# An antibody Fv against a HicA-family toxin

The starting design was an antibody Fv that sat against the β-strands of its target, a bacterial addiction module toxin of the HicA family. All structures and binding outcomes described here were computed, not measured.

Target sequence: MGRLAGFDYRTVSRRLKKFGFEFCWQAAGSHEIWFCRKSGRYTTIPNHPGDLPEGTLRAILKQAGISPDEFLKK

Starting design: VH: QITLKESGPTLVKPTQTLTLTCTVSGFPLADYIVHWIRQPPGKALEWLGVIFGDGVLSYNAAFMSRLTITKDNSKNQVVLTMNNMDPVDTATYYCARGGPRKMTMGYWGQGTLVTVSS VL: DIQMTQSPSSLSASVGDRVTITCKASQDISDVLAWYQQKPGKAPKLLIYDASNRYTGVPDRFSGSGYGTDFTFTISSLQPEDIATYFCQQYYKNQITFGQGTKLEIK

Predicted complex (target, then binder):
Amino acid sequence: MGRLAGFDYRTVSRRLKKFGFEFCWQAAGSHEIWFCRKSGRYTTIPNHPGDLPEGTLRAILKQAGISPDEFLKK
Amino acid sequence: QITLKESGPTLVKPTQTLTLTCTVSGFPLADYIVHWIRQPPGKALEWLGVIFGDGVLSYNAAFMSRLTITKDNSKNQVVLTMNNMDPVDTATYYCARGGPRKMTMGYWGQGTLVTVSS
Amino acid sequence: DIQMTQSPSSLSASVGDRVTITCKASQDISDVLAWYQQKPGKAPKLLIYDASNRYTGVPDRFSGSGYGTDFTFTISSLQPEDIATYFCQQYYKNQITFGQGTKLEIK
Repeated sequence: MGRLAGFDYRTVSRRLKKFGFEFCWQAAGSHEIWFCRKSGRYTTIPNHPGDLPEGTLRAILKQAGISPDEFLKK
Repeated sequence: QITLKESGPTLVKPTQTLTLTCTVSGFPLADYIVHWIRQPPGKALEWLGVIFGDGVLSYNAAFMSRLTITKDNSKNQVVLTMNNMDPVDTATYYCARGGPRKMTMGYWGQGTLVTVSS
Repeated sequence: DIQMTQSPSSLSASVGDRVTITCKASQDISDVLAWYQQKPGKAPKLLIYDASNRYTGVPDRFSGSGYGTDFTFTISSLQPEDIATYFCQQYYKNQITFGQGTKLEIK
């Protein structure tokens, strides 16, 4: 099981808030657009039951400008 | 130079389908969002919908039953399709790239007037 | 839907005057409001976003303020090239609505 396994929407969104991200816009297919005013970055989070695939979480963090190491410390 | 340009028919009959193409230049369409907005003569602007760089869509609920937005990143084109046109749909139609906040419109096309009449 | 009510609907002022236009939202939209300029026959131009931030290339005479429901757009010293219609846009949580505009003319 990889380092980014076992994270659901609730945990991911809670940790992203600590990095200054806030909910911005509800898009189609249960996708949420989140925005950080300090960095000017957007990231897209799927709001589905269960754990996010590791690849999905990795893409969320890349778009957000957050390293896996930084994310895991929160 | 960032540009957007709307093209397509300027006259459409009631019940027909409108198809407009927004051709963009000066930015990679895969990385930016594009809105469609219209302005009926003498009235306020109306937001129709948006396509995000990754292809995610959001439509204005008032239009979503008649509206489809698609794009082809390799052709730098965003396409609006609107079914069952009515004379009340007569307006200048614009495409626009998102501004500093994605849900604002920082760069606009010149607009194209579409008249719906028999 | 969130309604945007602009006032005044039209305004006549002299070069050098301070011009103030307001938008009122039908509910709290935080600072999630933009201002645009539209000249006759032309597409709108973005001036202000997030209530008070000037967009790139916008002259310092244009400013905005407000939070919640009441928003103000100001031209500190009116210039001849500022003849246009000005309107607000809210973009709070899944809705985009525009004010109907304020037509600004020079005396």

Residues are numbered sequentially along each chain, not by an antibody scheme. Target Trp25 lay among heavy-chain Trp47, Ser58 and Met103 and light-chain Asn94 and Ile96. Heavy-chain Leu57 paired its backbone with that of target Ala28, while CDR-H3 rested on target Phe35 and Tyr42. Target Arg37 had both light-chain Asp31 and the like-charged heavy-chain Arg101 as neighbours.

## The aromatic face

The first step, heavy-chain K102D, replaced a CDR-H3 lysine that lay against target Tyr42 and shared a backbone hydrogen bond with it. The variant was a poorer predicted binder than its parent, the best design so far. It could not be placed reliably, but a short carboxylate plausibly covered the ring less well than lysine's methylenes.

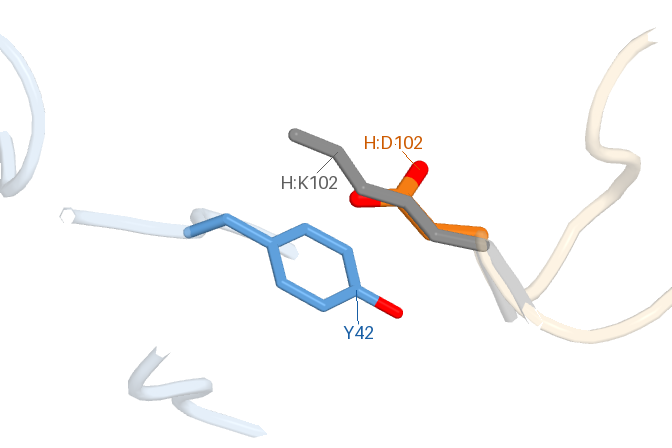
Heavy-chain K102D overlaid on the parent's pose near target Tyr42, with the old side chain gray, the new one orange and target residues blue. Dashes in these pictures mark polar contacts in a single prediction; the discussion ignores those that don't recur across predictions.

Next, heavy-chain V56A/light-chain I96F changed a CDR-H2 valine that grazed target Ala27 and Ala28 and a CDR-L3 isoleucine that pressed on target Trp25. Predicted affinity decreased sharply, leaving no dependable pose. Phenylalanine may have crowded the tryptophan, although neither mutation was tested alone.

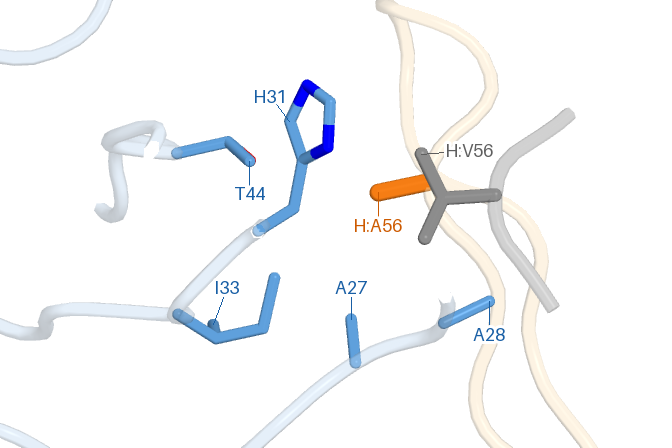
Heavy-chain V56A with target Ala27, Ala28, His31, Ile33 and Thr44.

## The loop bearing target Arg37

Light-chain D31E lengthened the CDR-L1 aspartate that formed a salt bridge with target Arg37. This variant was predicted to bind worse, and its placement was uncertain. Since the charge was preserved, the extra methylene probably disturbed the geometry of the pair.

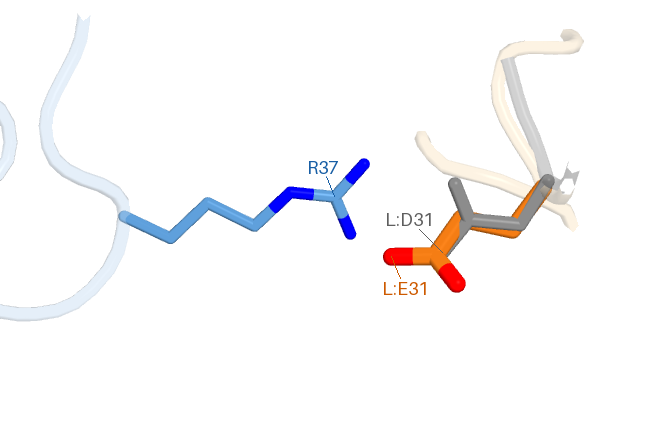
Light-chain D31E overlaid on the parent's pose near target Arg37.

Light-chain D31L exchanged the same bridging aspartate for a hydrocarbon of similar shape. The mutation was predicted to be very harmful. No reliable structure emerged, but leucine presumably left the arginine without its countercharge.

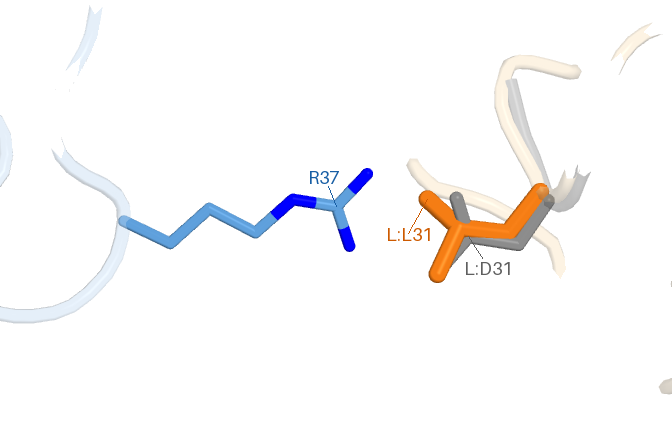
Light-chain D31L beside target Arg37, in the parent's pose.

## CDR-H2 and CDR-L3 along the strands

Heavy-chain V56I enlarged the valine that skimmed target Ala27 and Ala28. Predicted affinity was essentially unchanged, and the starting design remained the parent. Isoleucine reached target His31 and Thr44, contacts that apparently added little.

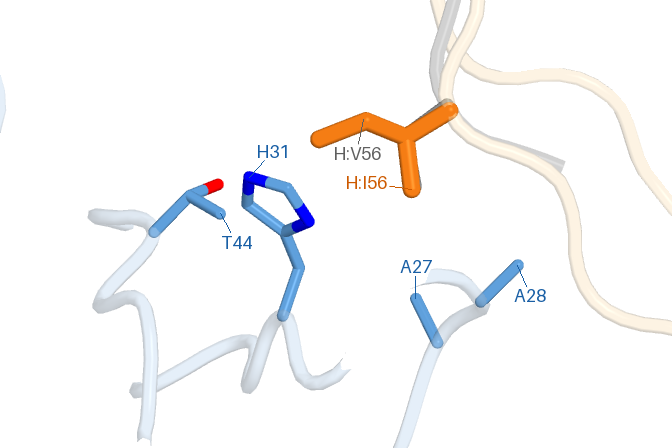
Heavy-chain V56I with target Ala27, Ala28, His31 and Thr44.

Light-chain D50S/N94V altered two loops. Asp50 in CDR-L2 had only brushed target Arg37, whereas Asn94 in CDR-L3 had rested on target Trp25 and Gln26, hydrogen-bonding to the latter's backbone. The result was a much poorer predicted binder with no trustworthy pose. Losing either the negative charge or the amide could have been responsible.

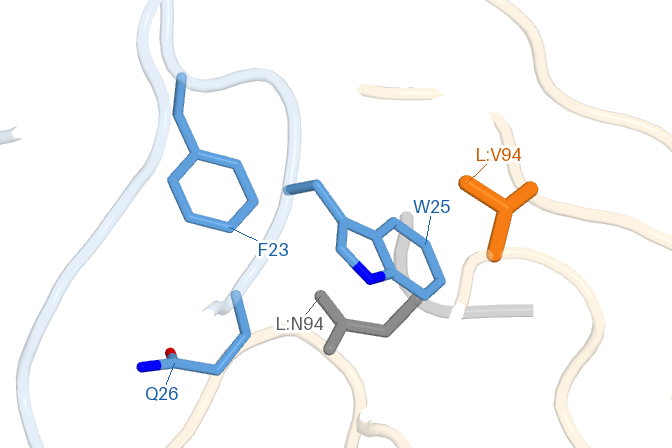
Light-chain N94V with target Phe23, Trp25 and Gln26.

Light-chain Q95Y replaced a CDR-L3 glutamine in marginal contact with target Trp25. The modelled interface improved, and this variant became the parent. Tyrosine itself hardly touched the tryptophan, but light-chain Lys93 now lay on target Phe23 and paired backbones with target Gln26, as light-chain Asn94 gave up its hold on Gln26. Light-chain Asp50 also gained a salt bridge to target Arg37. The benefit therefore seemed indirect, perhaps a resettling of the loop.

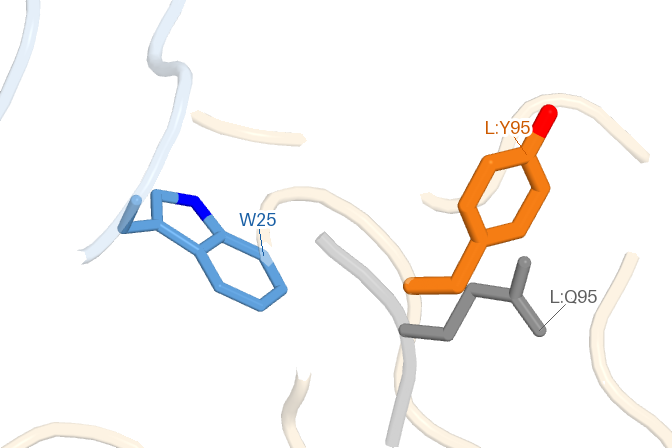
Light-chain Q95Y beside target Trp25.

Light-chain K93E then reversed the charge of the lysine that had engaged target Phe23 and Gln26. Predicted affinity decreased steeply. With no reliable pose, one could only infer that glutamate suited the aromatic ring poorly or unsettled the backbone pairing.

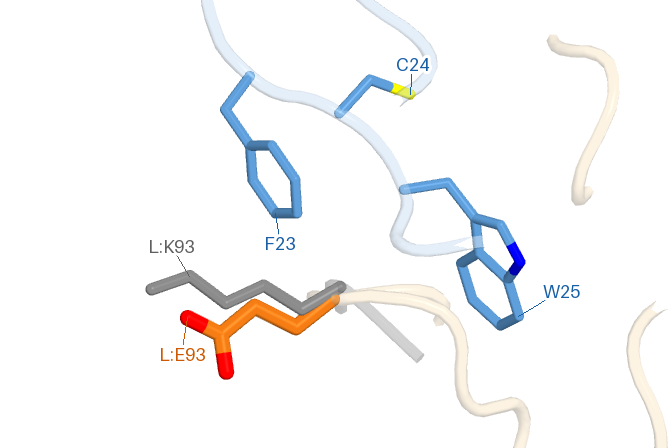
Light-chain K93E overlaid on the parent's pose near target Phe23, Cys24 and Trp25.

## The aromatic face and its charged border

Heavy-chain F52R/M103T changed the CDR-H2 phenylalanine lying on target Trp25 and Ile33, together with the CDR-H3 methionine against the same tryptophan. The variant was predicted to bind far worse and could not be positioned with confidence. More polar side chains probably spoiled the hydrophobic packing, though their separate effects remained unknown.

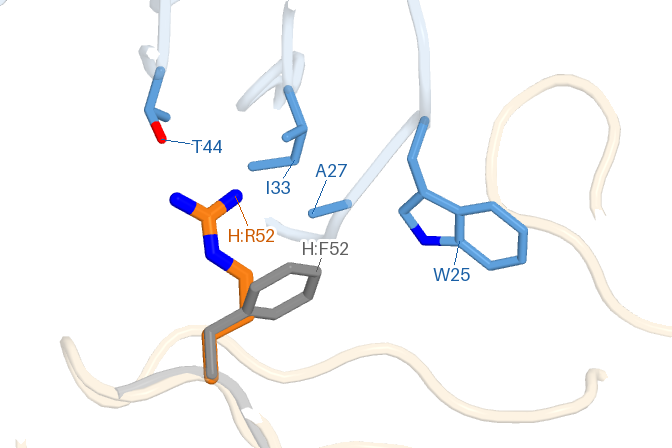
Heavy-chain F52R in the parent's pose, with target Trp25, Ala27, Ile33 and Thr44.

Light-chain D31Q put a neutral amide in place of the aspartate paired with target Arg37. This step was predicted to be very harmful and gave no dependable structure. Alongside glutamate and leucine, it suggested that charge mattered most here, with length also counting.

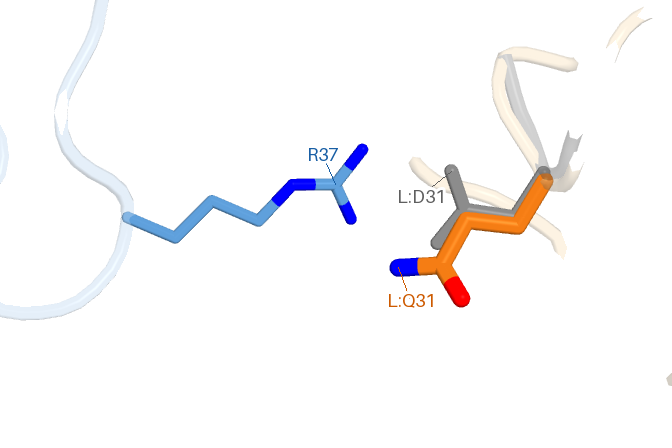
Light-chain D31Q overlaid on the parent's pose near target Arg37.

Heavy-chain K102P revisited the lysine that leaned on target Tyr42 and shared a backbone hydrogen bond with it. Predicted affinity increased greatly, and the mutation was carried forward. Proline lost that bond but nestled against target Cys24, Phe35 and Tyr42. The tyrosine also gained packing from heavy-chain Ile33 and Phe52 and a backbone hydrogen bond from heavy-chain Gly53. A compact, nonpolar ring apparently fitted where charged lysine and aspartate did less well, letting neighbouring loops close in.

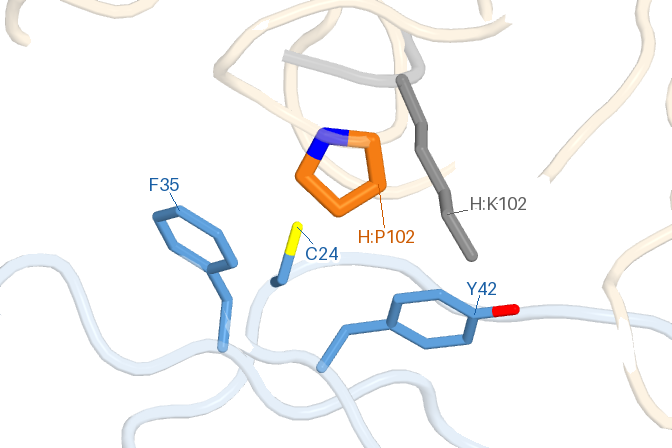
Heavy-chain K102P with target Cys24, Phe35 and Tyr42.

## The rim of the interface

Light-chain N94E placed an acid where asparagine now only brushed target Trp25 and Gln26. It was predicted to be harmless but offered no gain, so the parent stood. Glutamate stayed equally peripheral, which likely explained the tolerance, although heavy-chain Ser58 lost its packing against target Trp25.

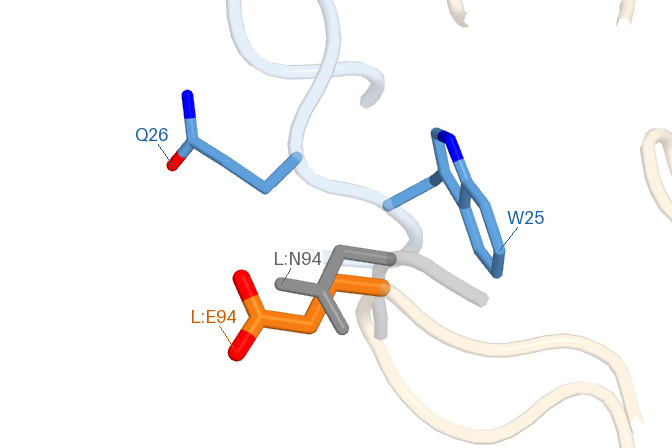
Light-chain N94E with target Trp25 and Gln26.

Heavy-chain G53S/light-chain Y95T changed the CDR-H2 glycine whose backbone bonded to target Tyr42 and the tyrosine that grazed target Trp25. The variant was a better predicted binder and became the parent. Serine kept the backbone bond and added hydrogen bonds to target Tyr42 and to Gln63 on a target helix, while threonine remained marginal. These bonds were a plausible cause, but the step did not separate the two mutations.

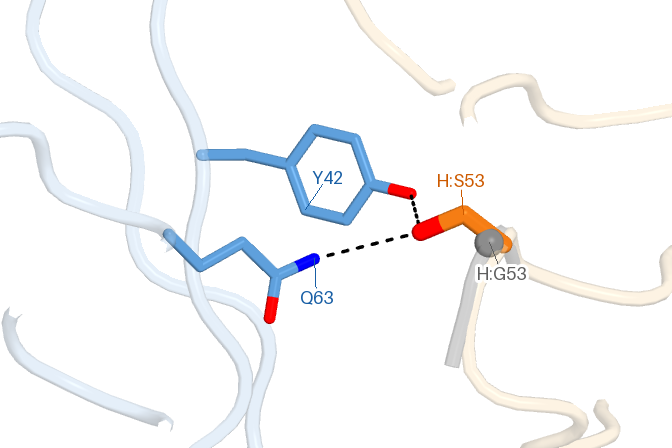
Heavy-chain G53S with target Tyr42 and Gln63.

Light-chain N94S shortened the asparagine at the fringe of target Trp25 and Gln26. Predicted affinity held about level, and the mutation was not kept. Serine made similarly faint contact. Heavy-chain Ser53 lost its hydrogen bond to target Gln63, suggesting that this bond was dispensable.

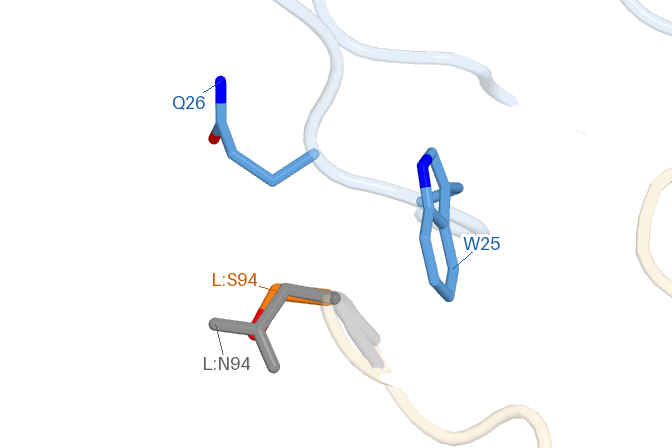
Light-chain N94S with target Trp25 and Gln26.

Heavy-chain V56H replaced the valine that by now rested on target His31. The modelled interface deteriorated severely. Histidine hydrogen-bonded to that residue and packed against it and target Thr44, while heavy-chain Ser58 lost its packing on target Ala27. These contacts did not readily explain so large a loss; burying a polar ring may have been costly where valine and isoleucine had been comfortable.

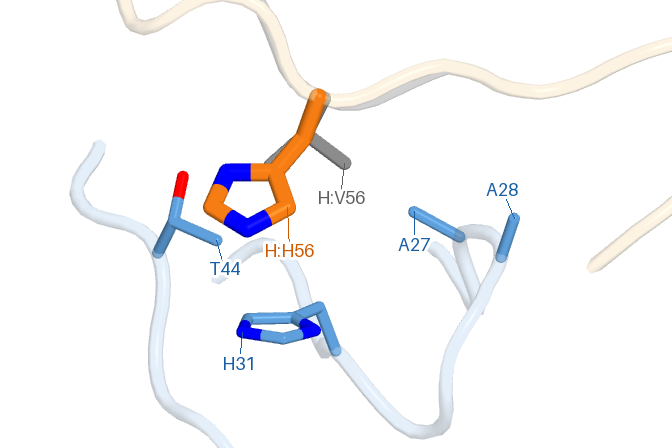
Heavy-chain V56H with target Ala27, Ala28, His31 and Thr44.

## The interface as a whole

The best design combined heavy-chain G53S/K102P with light-chain Q95T, reached by way of tyrosine. It was predicted to bind far better than the start, with a confidently modelled interface.

Final design: VH: QITLKESGPTLVKPTQTLTLTCTVSGFPLADYIVHWIRQPPGKALEWLGVIFSDGVLSYNAAFMSRLTITKDNSKNQVVLTMNNMDPVDTATYYCARGGPRPMTMGYWGQGTLVTVSS VL: DIQMTQSPSSLSASVGDRVTITCKASQDISDVLAWYQQKPGKAPKLLIYDASNRYTGVPDRFSGSGYGTDFTFTISSLQPEDIATYFCQQYYKNTITFGQGTKLEIK

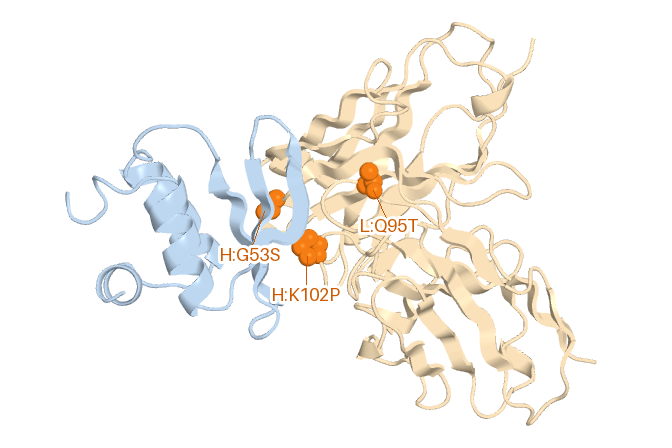
The final complex, with the target pale blue, the binder pale orange and side chains that differ from the start as orange spheres.

The predictions favored nonpolar cover for the target's aromatic residues: heavy-chain Trp47, Phe52 and Met103 and light-chain Ile96 around Trp25, and heavy-chain Pro102 against Phe35 and Tyr42. They favored short acids facing target Arg37, most clearly light-chain Asp31, accompanied by light-chain Asp50. Heavy-chain Leu57 and light-chain Lys93 supplied backbone pairing, and heavy-chain Ser53, Asp54 and Ser58 added hydrogen bonds. Light-chain position 94 tolerated other polar residues once it lay at the margin.

The predictions disfavored lengthening or neutralizing light-chain Asp31, acids at light-chain 93 or heavy-chain 102, and histidine in place of an aliphatic residue at heavy-chain 56. Paired mutations also argued, less conclusively, against bulkier or more polar replacements in the hydrophobic cradle around target Trp25.